Nanobody variants against bacterial 5-carboxymethyl-2-hydroxymuconate isomerase

Target, 5-carboxymethyl-2-hydroxymuconate isomerase: MPHLILEGPTDFSSAVTGIHTEARRWGRAVLKTEGWWSRSDAGALLFEGVIVEFSRALHPLALVAPHHGDTSVRLWPYIDIERTHAVQRWLALIAADLQNGGAGVLKKTNIPDEILHGLEFKKGHVLSSGVRRPYA

Starting nanobody, numbered sequentially along its chain: QWQLVESGGGLVQAGGSLRLSCTASGFTISSYDMGWYRQTAGNEREWVALIFIGGYAFYADSVKGRFTISRDNAKNTVYLQMNSLKPEDTAVYYCTAERPIRIGELEKYWGQGTPVTVSS

In silico complex, binder last:
């Protein structure tokens, strides 16, 4: 399951101020965050995406929630959606946008470096079995 | 040798309509995603619309519902129908032909542009 871990807890009311909702081009793909829902206890966010590639659209959901003192950003596990490179790139865009709103540094991810290329993250440490630090 | 040539720009009153055309020579558009961008003086080019090889279209939020992109592969031409025009739509409009070259990267070919002025 594609995911990113951001260091420390996240203030979701602040973090969402960093979210970009305009369409963004990545290779052939068009990636767009349509919006989000907040869980009733304010303890999680669910992001709605539109990924257009080829002749169809995919509608992924991204769950942002606490994870062992950190914050996870991952695909919603209860829908069956193709985990294309473009869907993974969109997930990484959510994480980078949350950092613009005050979320912590990228601690680890299983998203390949080639998909992360060109994204600017606040600096963090690459774990030994994880993905390399994408940017200096 | 290849070329994209835009036409159909001009002066129009707010609320009016224009139809832009972009004809390719030296290659066939059937193998390309085709797009429209626009630019105002002193600013970066802004994406407006994209039509994929398969005919699926996608639009910037600022033009959604007002602009329609279409392609005619037999005439080697892409169109932008612009309705309910606003002064904010005033720009030079550029046609593009686009294809992927590697993961996350595009090759883009640009036309020369056609000016559109929307008066209030």

Every structure and outcome here is computed, and none has been confirmed by experiment.

1. Does L106→I, in the binder's CDR3, hurt or help predicted binding to the target? It hurts. Isoleucine keeps the size of leucine but branches closer to the backbone. Neither design can be placed reliably on the target, so no contact explains the difference. The starting design remains the incumbent, the best so far and the basis for the next variant.

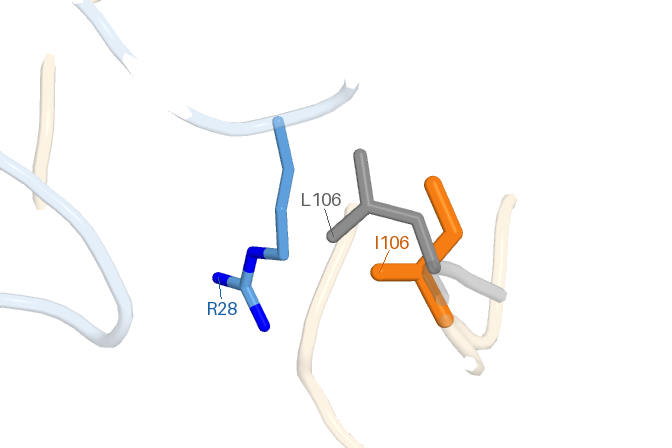
L106→I with target R28, showing the old side chain in gray, the new one in orange and the target in blue. In every panel, a dashed line is a polar contact in that particular model; the text counts only contacts that most of the models share.

2. Is predicted binding diminished in the L50→W variant, which alters CDR2? Yes, it is diminished. Tryptophan puts a large, rigid ring system in place of an aliphatic side chain, but with the binding mode uncertain before and after, the cause is unclear. The incumbent keeps L50.

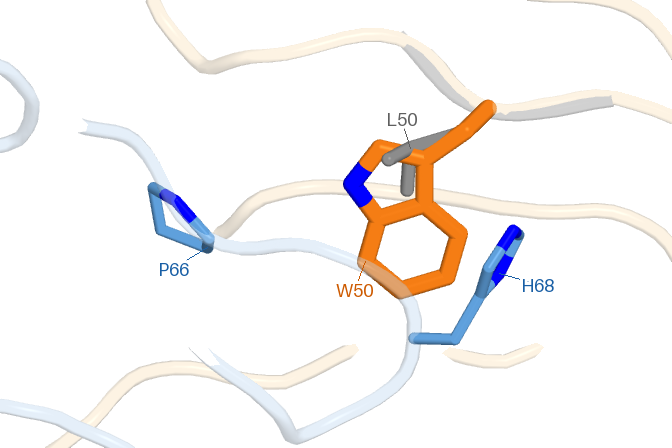
L50→W, shown with target P66 and H68.

3. Could you tell whether L106→V, in CDR3, improves the binder's predicted affinity? No, modelled affinity drops. Valine, like isoleucine, branches at its first side-chain carbon, which may suit this loop less well than leucine does, though there is no dependable complex to check that against. The mutation is dropped.

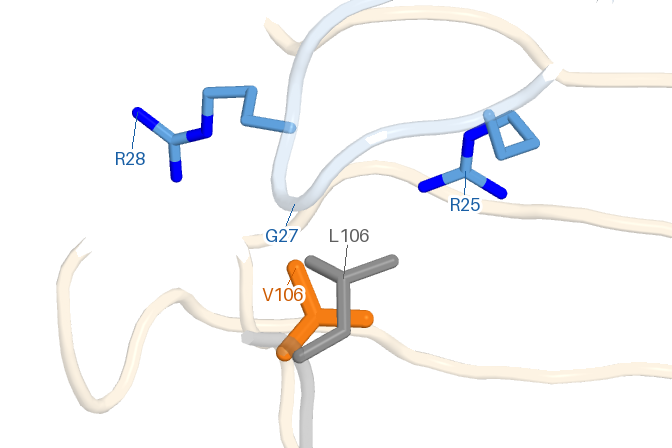
L106→V, shown with target R25, G27 and R28.

4. What is the binding consequence of L106→E, at the same CDR3 position? Reduced binding is predicted. A negative charge replaces a hydrophobic side chain, and the binder still has no settled placement from which to read a reason. Leucine outranks all three replacements and stays.

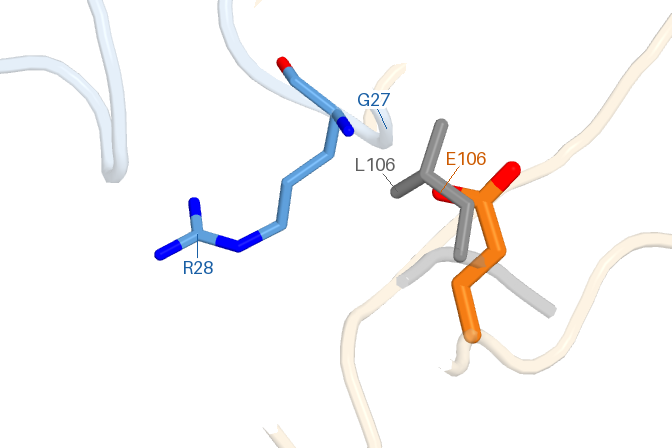
L106→E, shown with target G27 and R28.

5. Does F58→V, in CDR2, hurt or help predicted binding? It helps greatly. With phenylalanine the binder has no reliable position on the target, whereas with valine it takes up a defined one, in which binder V58 rests against target V52. A plausible reading is that a compact hydrophobic side chain fits this nonpolar spot and an aromatic ring is too bulky. This variant becomes the incumbent.

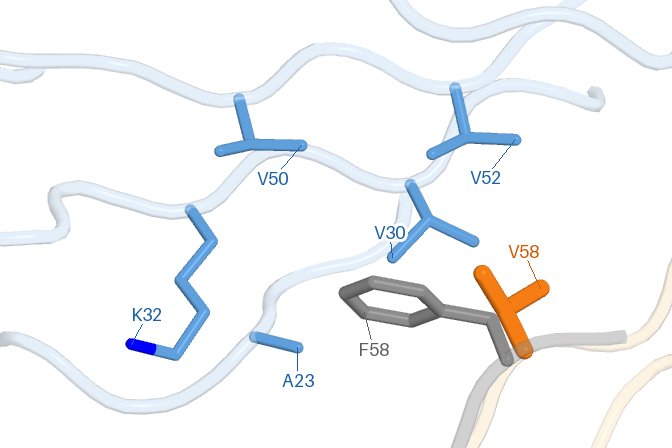
F58→V, shown with target A23, V30, K32, V50 and V52.

6. Is modelled binding diminished by P100→Y, in CDR3? Yes, sharply. Binder P100 only grazes target R28, yet with tyrosine the whole complex becomes uncertain. So light a contact hardly explains the loss. Proline may be holding the loop in a useful shape, or there may be no room for tyrosine. The incumbent keeps P100.

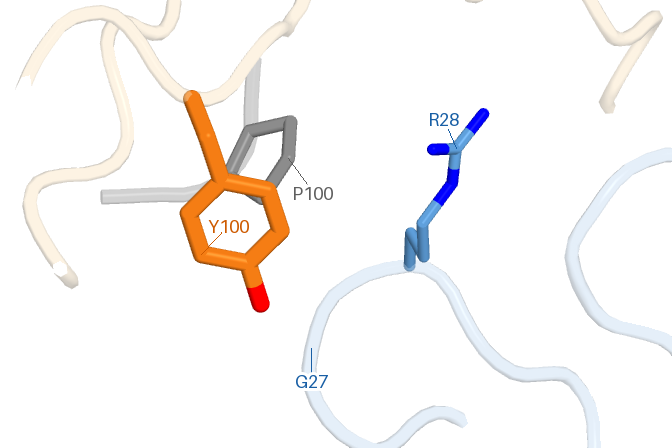
P100→Y, shown with target G27 and R28.

7. Would you expect F52→S, in CDR2, to improve affinity for the target? No, predicted affinity drops steeply. Binder F52 lies across target V52, E53 and S55, while the serine variant finds no convincing placement. A small polar side chain probably cannot replace the broad packing surface of the ring, and the phenylalanine is retained.

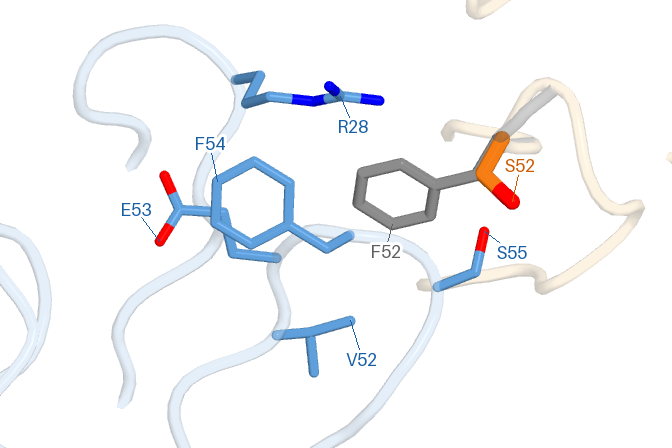
F52→S, shown with target R28, V52, E53, F54 and S55.

8. How would you summarise the effect of G54→T, in CDR2, on binding? Enhanced binding is predicted. The glycine merely brushes target S55, whereas threonine packs against target F54 and S55 and forms a hydrogen bond to the backbone of target F54. Its neighbours adjust too: binder F52 gives up target S55 for R28 and F54, and binder I53 now meets target F54. The gain likely comes from a small side chain that can both pack and hydrogen bond against this target loop. The new incumbent carries F58→V/G54→T.

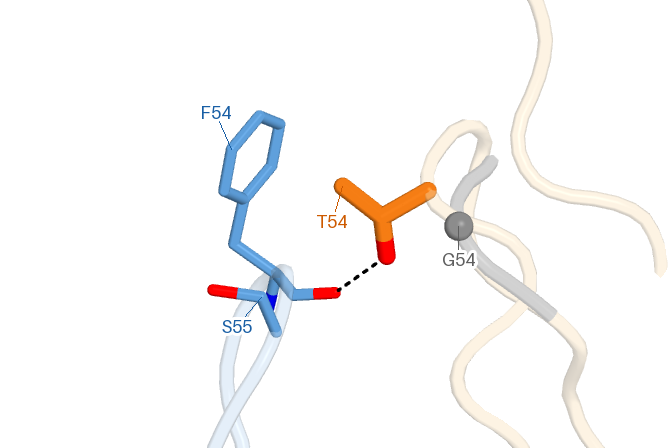
G54→T, shown with target F54 and S55.

9. Does T54→V, at that same CDR2 position, hurt or help computed binding? It hurts badly. Threonine's packing and its hydrogen bond to the backbone of target F54 give way to a complex that cannot be modelled with confidence. Valine has nearly the same shape, with a methyl in place of the hydroxyl, which suggests that the hydroxyl matters and filling the space is not enough. Binder T54 stays.

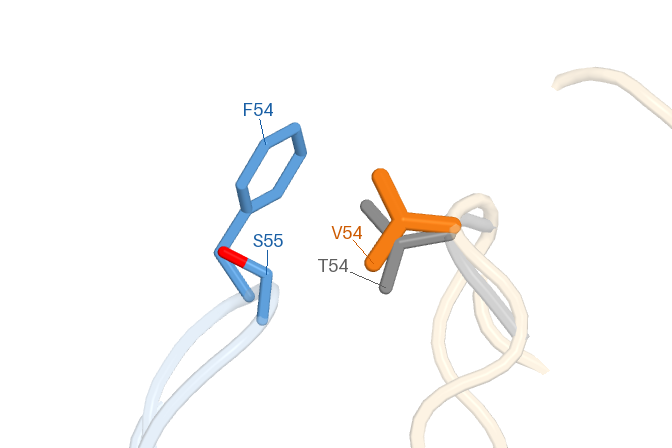
T54→V, shown with target F54 and S55.

10. Is predicted binding diminished when CDR2 carries I53→W? Yes, it is much diminished. Isoleucine sits against target F54, while tryptophan lies against target R28 instead. Binder T54 also loses its packing with target F54, and binder Y56 loses contact with target R56. The large ring seems to unsettle the fit of the surrounding loop, at a cost its new contact does not repay. The incumbent is unchanged.

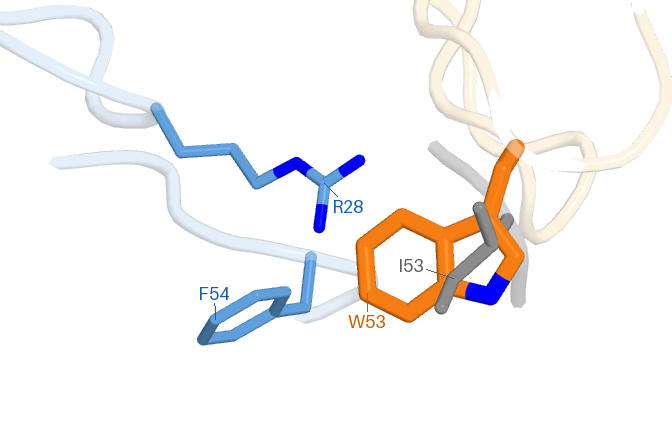
I53→W, shown with target R28 and F54.

11. Does V58→W, in CDR2, improve the binder's expected affinity? No, modelled affinity falls a long way. In the incumbent, V58 nestles against target V30 and V52, both on strands, and with tryptophan the binder has no trustworthy placement. Phenylalanine and tryptophan both fare poorly here, supporting the inference that this hydrophobic patch has room only for a compact partner. Valine is kept.

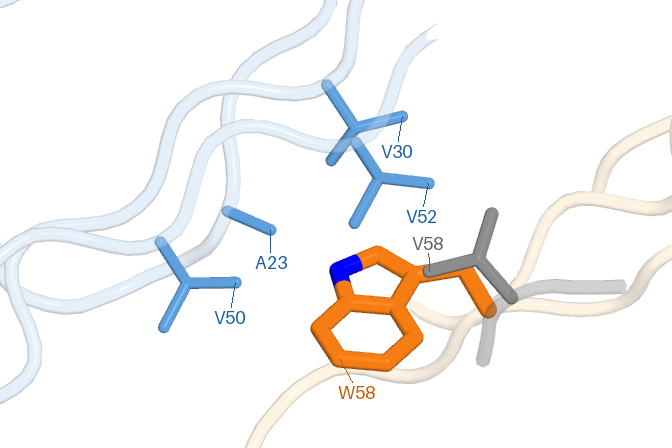
V58→W, shown with target A23, V30, V50 and V52.

12. What does G104→N, in CDR3, mean for binding? Greatly reduced binding is predicted. Binder G104 makes a backbone-to-backbone hydrogen bond with target G27, which asparagine exchanges for packing against target W26. Glycine's flexibility and lack of a side chain probably allow the two backbones to approach closely enough to pair. The incumbent keeps G104.

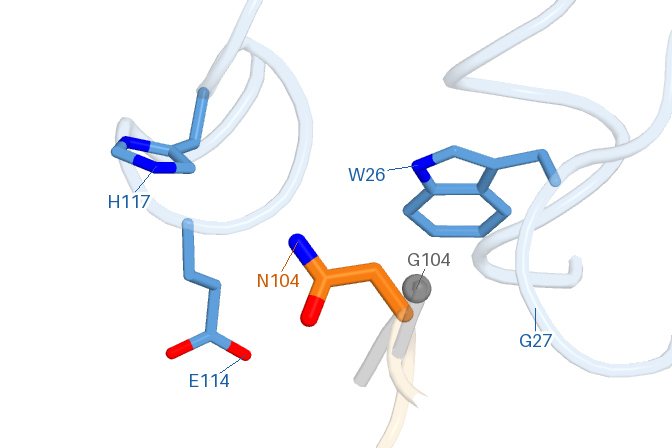
G104→N, shown with target W26, G27, E114 and H117.

13. Does D33→E, in CDR1, hurt or help predicted binding? It hurts severely. Binder D33 forms a salt bridge with target R28, while the glutamate variant has no well-defined binding mode. The charge is the same and the side chain only one carbon longer, so the pairing appears to depend on reach and geometry as well as charge. Aspartate stays.

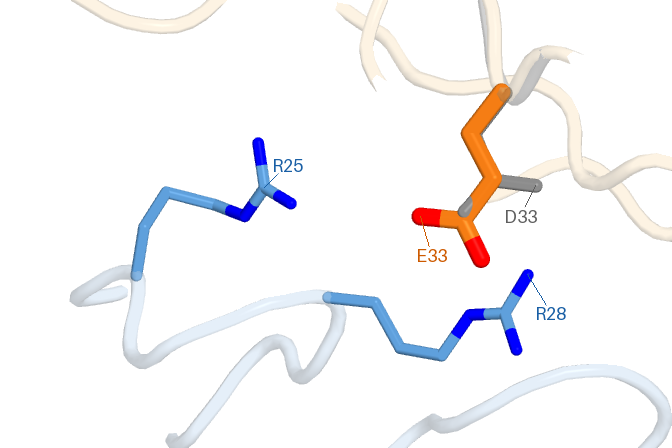
D33→E, shown with target R25 and R28.

14. Is computed binding diminished in the F52→M variant of CDR2? Yes, by a wide margin. Binder F52 contacts target R28, V52, E53 and F54, of which methionine keeps only V52 while adding S55. Binder I53 and T54 both stop packing against target F54, and T54 trades its hydrogen bond to that residue's backbone for one to target S55. Taken with the serine result, this suggests that the flat, rigid ring seats CDR2 in a way that hydrophobicity alone cannot. The incumbent stands.

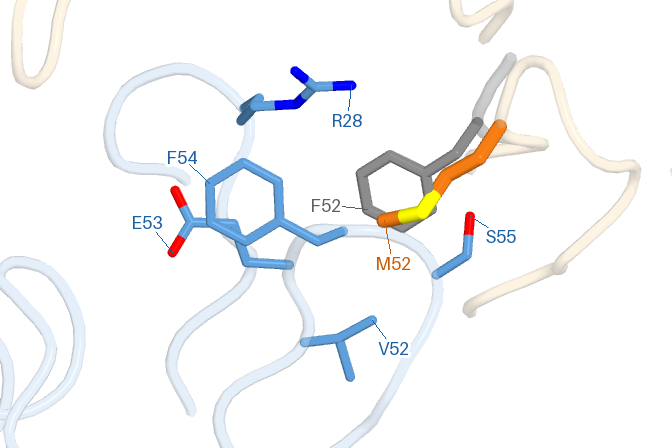
F52→M, shown with target R28, V52, E53, F54 and S55.

15. Would I103→G, in CDR3, improve affinity for the target? No, predicted affinity drops heavily. Binder I103 touches target W26 on a strand and target H85 and E114 in helices. Without that side chain, the binder's position becomes uncertain. Lost packing is a likely cause, perhaps together with a looser loop, and isoleucine is retained.

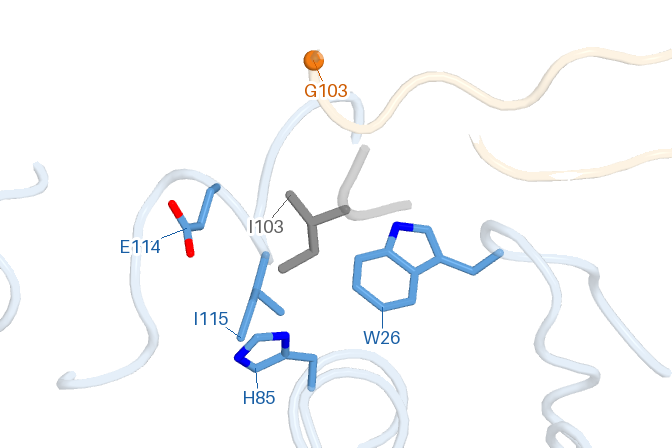
I103→G, shown with target W26, H85, E114 and I115.

16. What is the consequence for binding of T54→F, in CDR2? Much reduced binding is predicted. Threonine fits against target F54 and S55, but the phenylalanine variant cannot be positioned reliably. Like valine, phenylalanine has no hydroxyl to offer the target backbone, and its bulk may add crowding. The incumbent keeps T54.

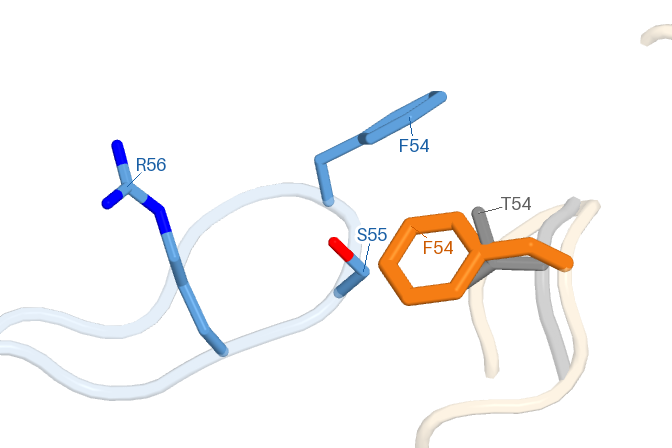
T54→F, shown with target F54, S55 and R56.

17. Does Y56→A, in CDR2, hurt or help modelled binding? It hurts. Binder Y56 spreads over target V52, S55 and R56, whereas alanine makes only a glancing contact with target F54. Binder L106 also loses its packing against target R28. The tyrosine ring appears to add useful coverage, although a defined complex is still predicted without it. The mutation is not carried forward.

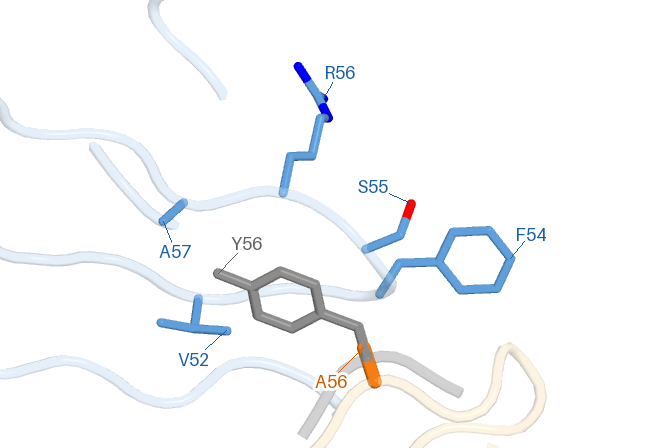
Y56→A, shown with target V52, F54, S55, R56 and A57.

The best design overall is F58→V/G54→T, which ranks far above the start and has a confidently predicted interface.

Its sequence is: QWQLVESGGGLVQAGGSLRLSCTASGFTISSYDMGWYRQTAGNEREWVALIFITGYAVYADSVKGRFTISRDNAKNTVYLQMNSLKPEDTAVYYCTAERPIRIGELEKYWGQGTPVTVSS

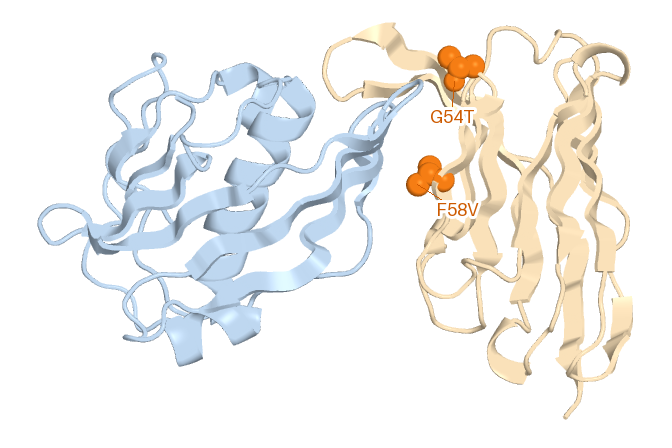
The whole final complex, with the target in pale blue, the binder in pale orange and the side chains of F58→V/G54→T as orange spheres.

The predictions favor a binder whose CDR2 fits closely against target V30 and the target stretch from V52 to R56. On the binder, that means a compact hydrophobic valine at 58, a threonine at 54 that can hydrogen bond to the target backbone, aromatic rings at 52 and 56, and a moderately sized isoleucine at 53.

Elsewhere they favor a short acidic side chain at binder position 33 to pair with target R28. In CDR3 they favor proline at 100, isoleucine at 103 to reach target W26, H85 and E114, glycine at 104 to meet the backbone of target G27, and leucine at 106 against target G27 and R28. The final model also has binder Y37 hydrogen bonded and E98 salt bridged to target R25, binder W47 against target A23, R25 and V30, and binder D61 paired with target K32, while binder K108 lies near the like charge of target R25. No variant tests these positions, so their importance is unknown.

The predictions disfavor tryptophan at binder positions 50 and 53, aromatic bulk at 58 and 100, and purely hydrophobic side chains at 54. They also weigh against trimming the packing side chains at 52, 56 and 103, lengthening the acid at 33, and replacing the glycine at 104 with asparagine.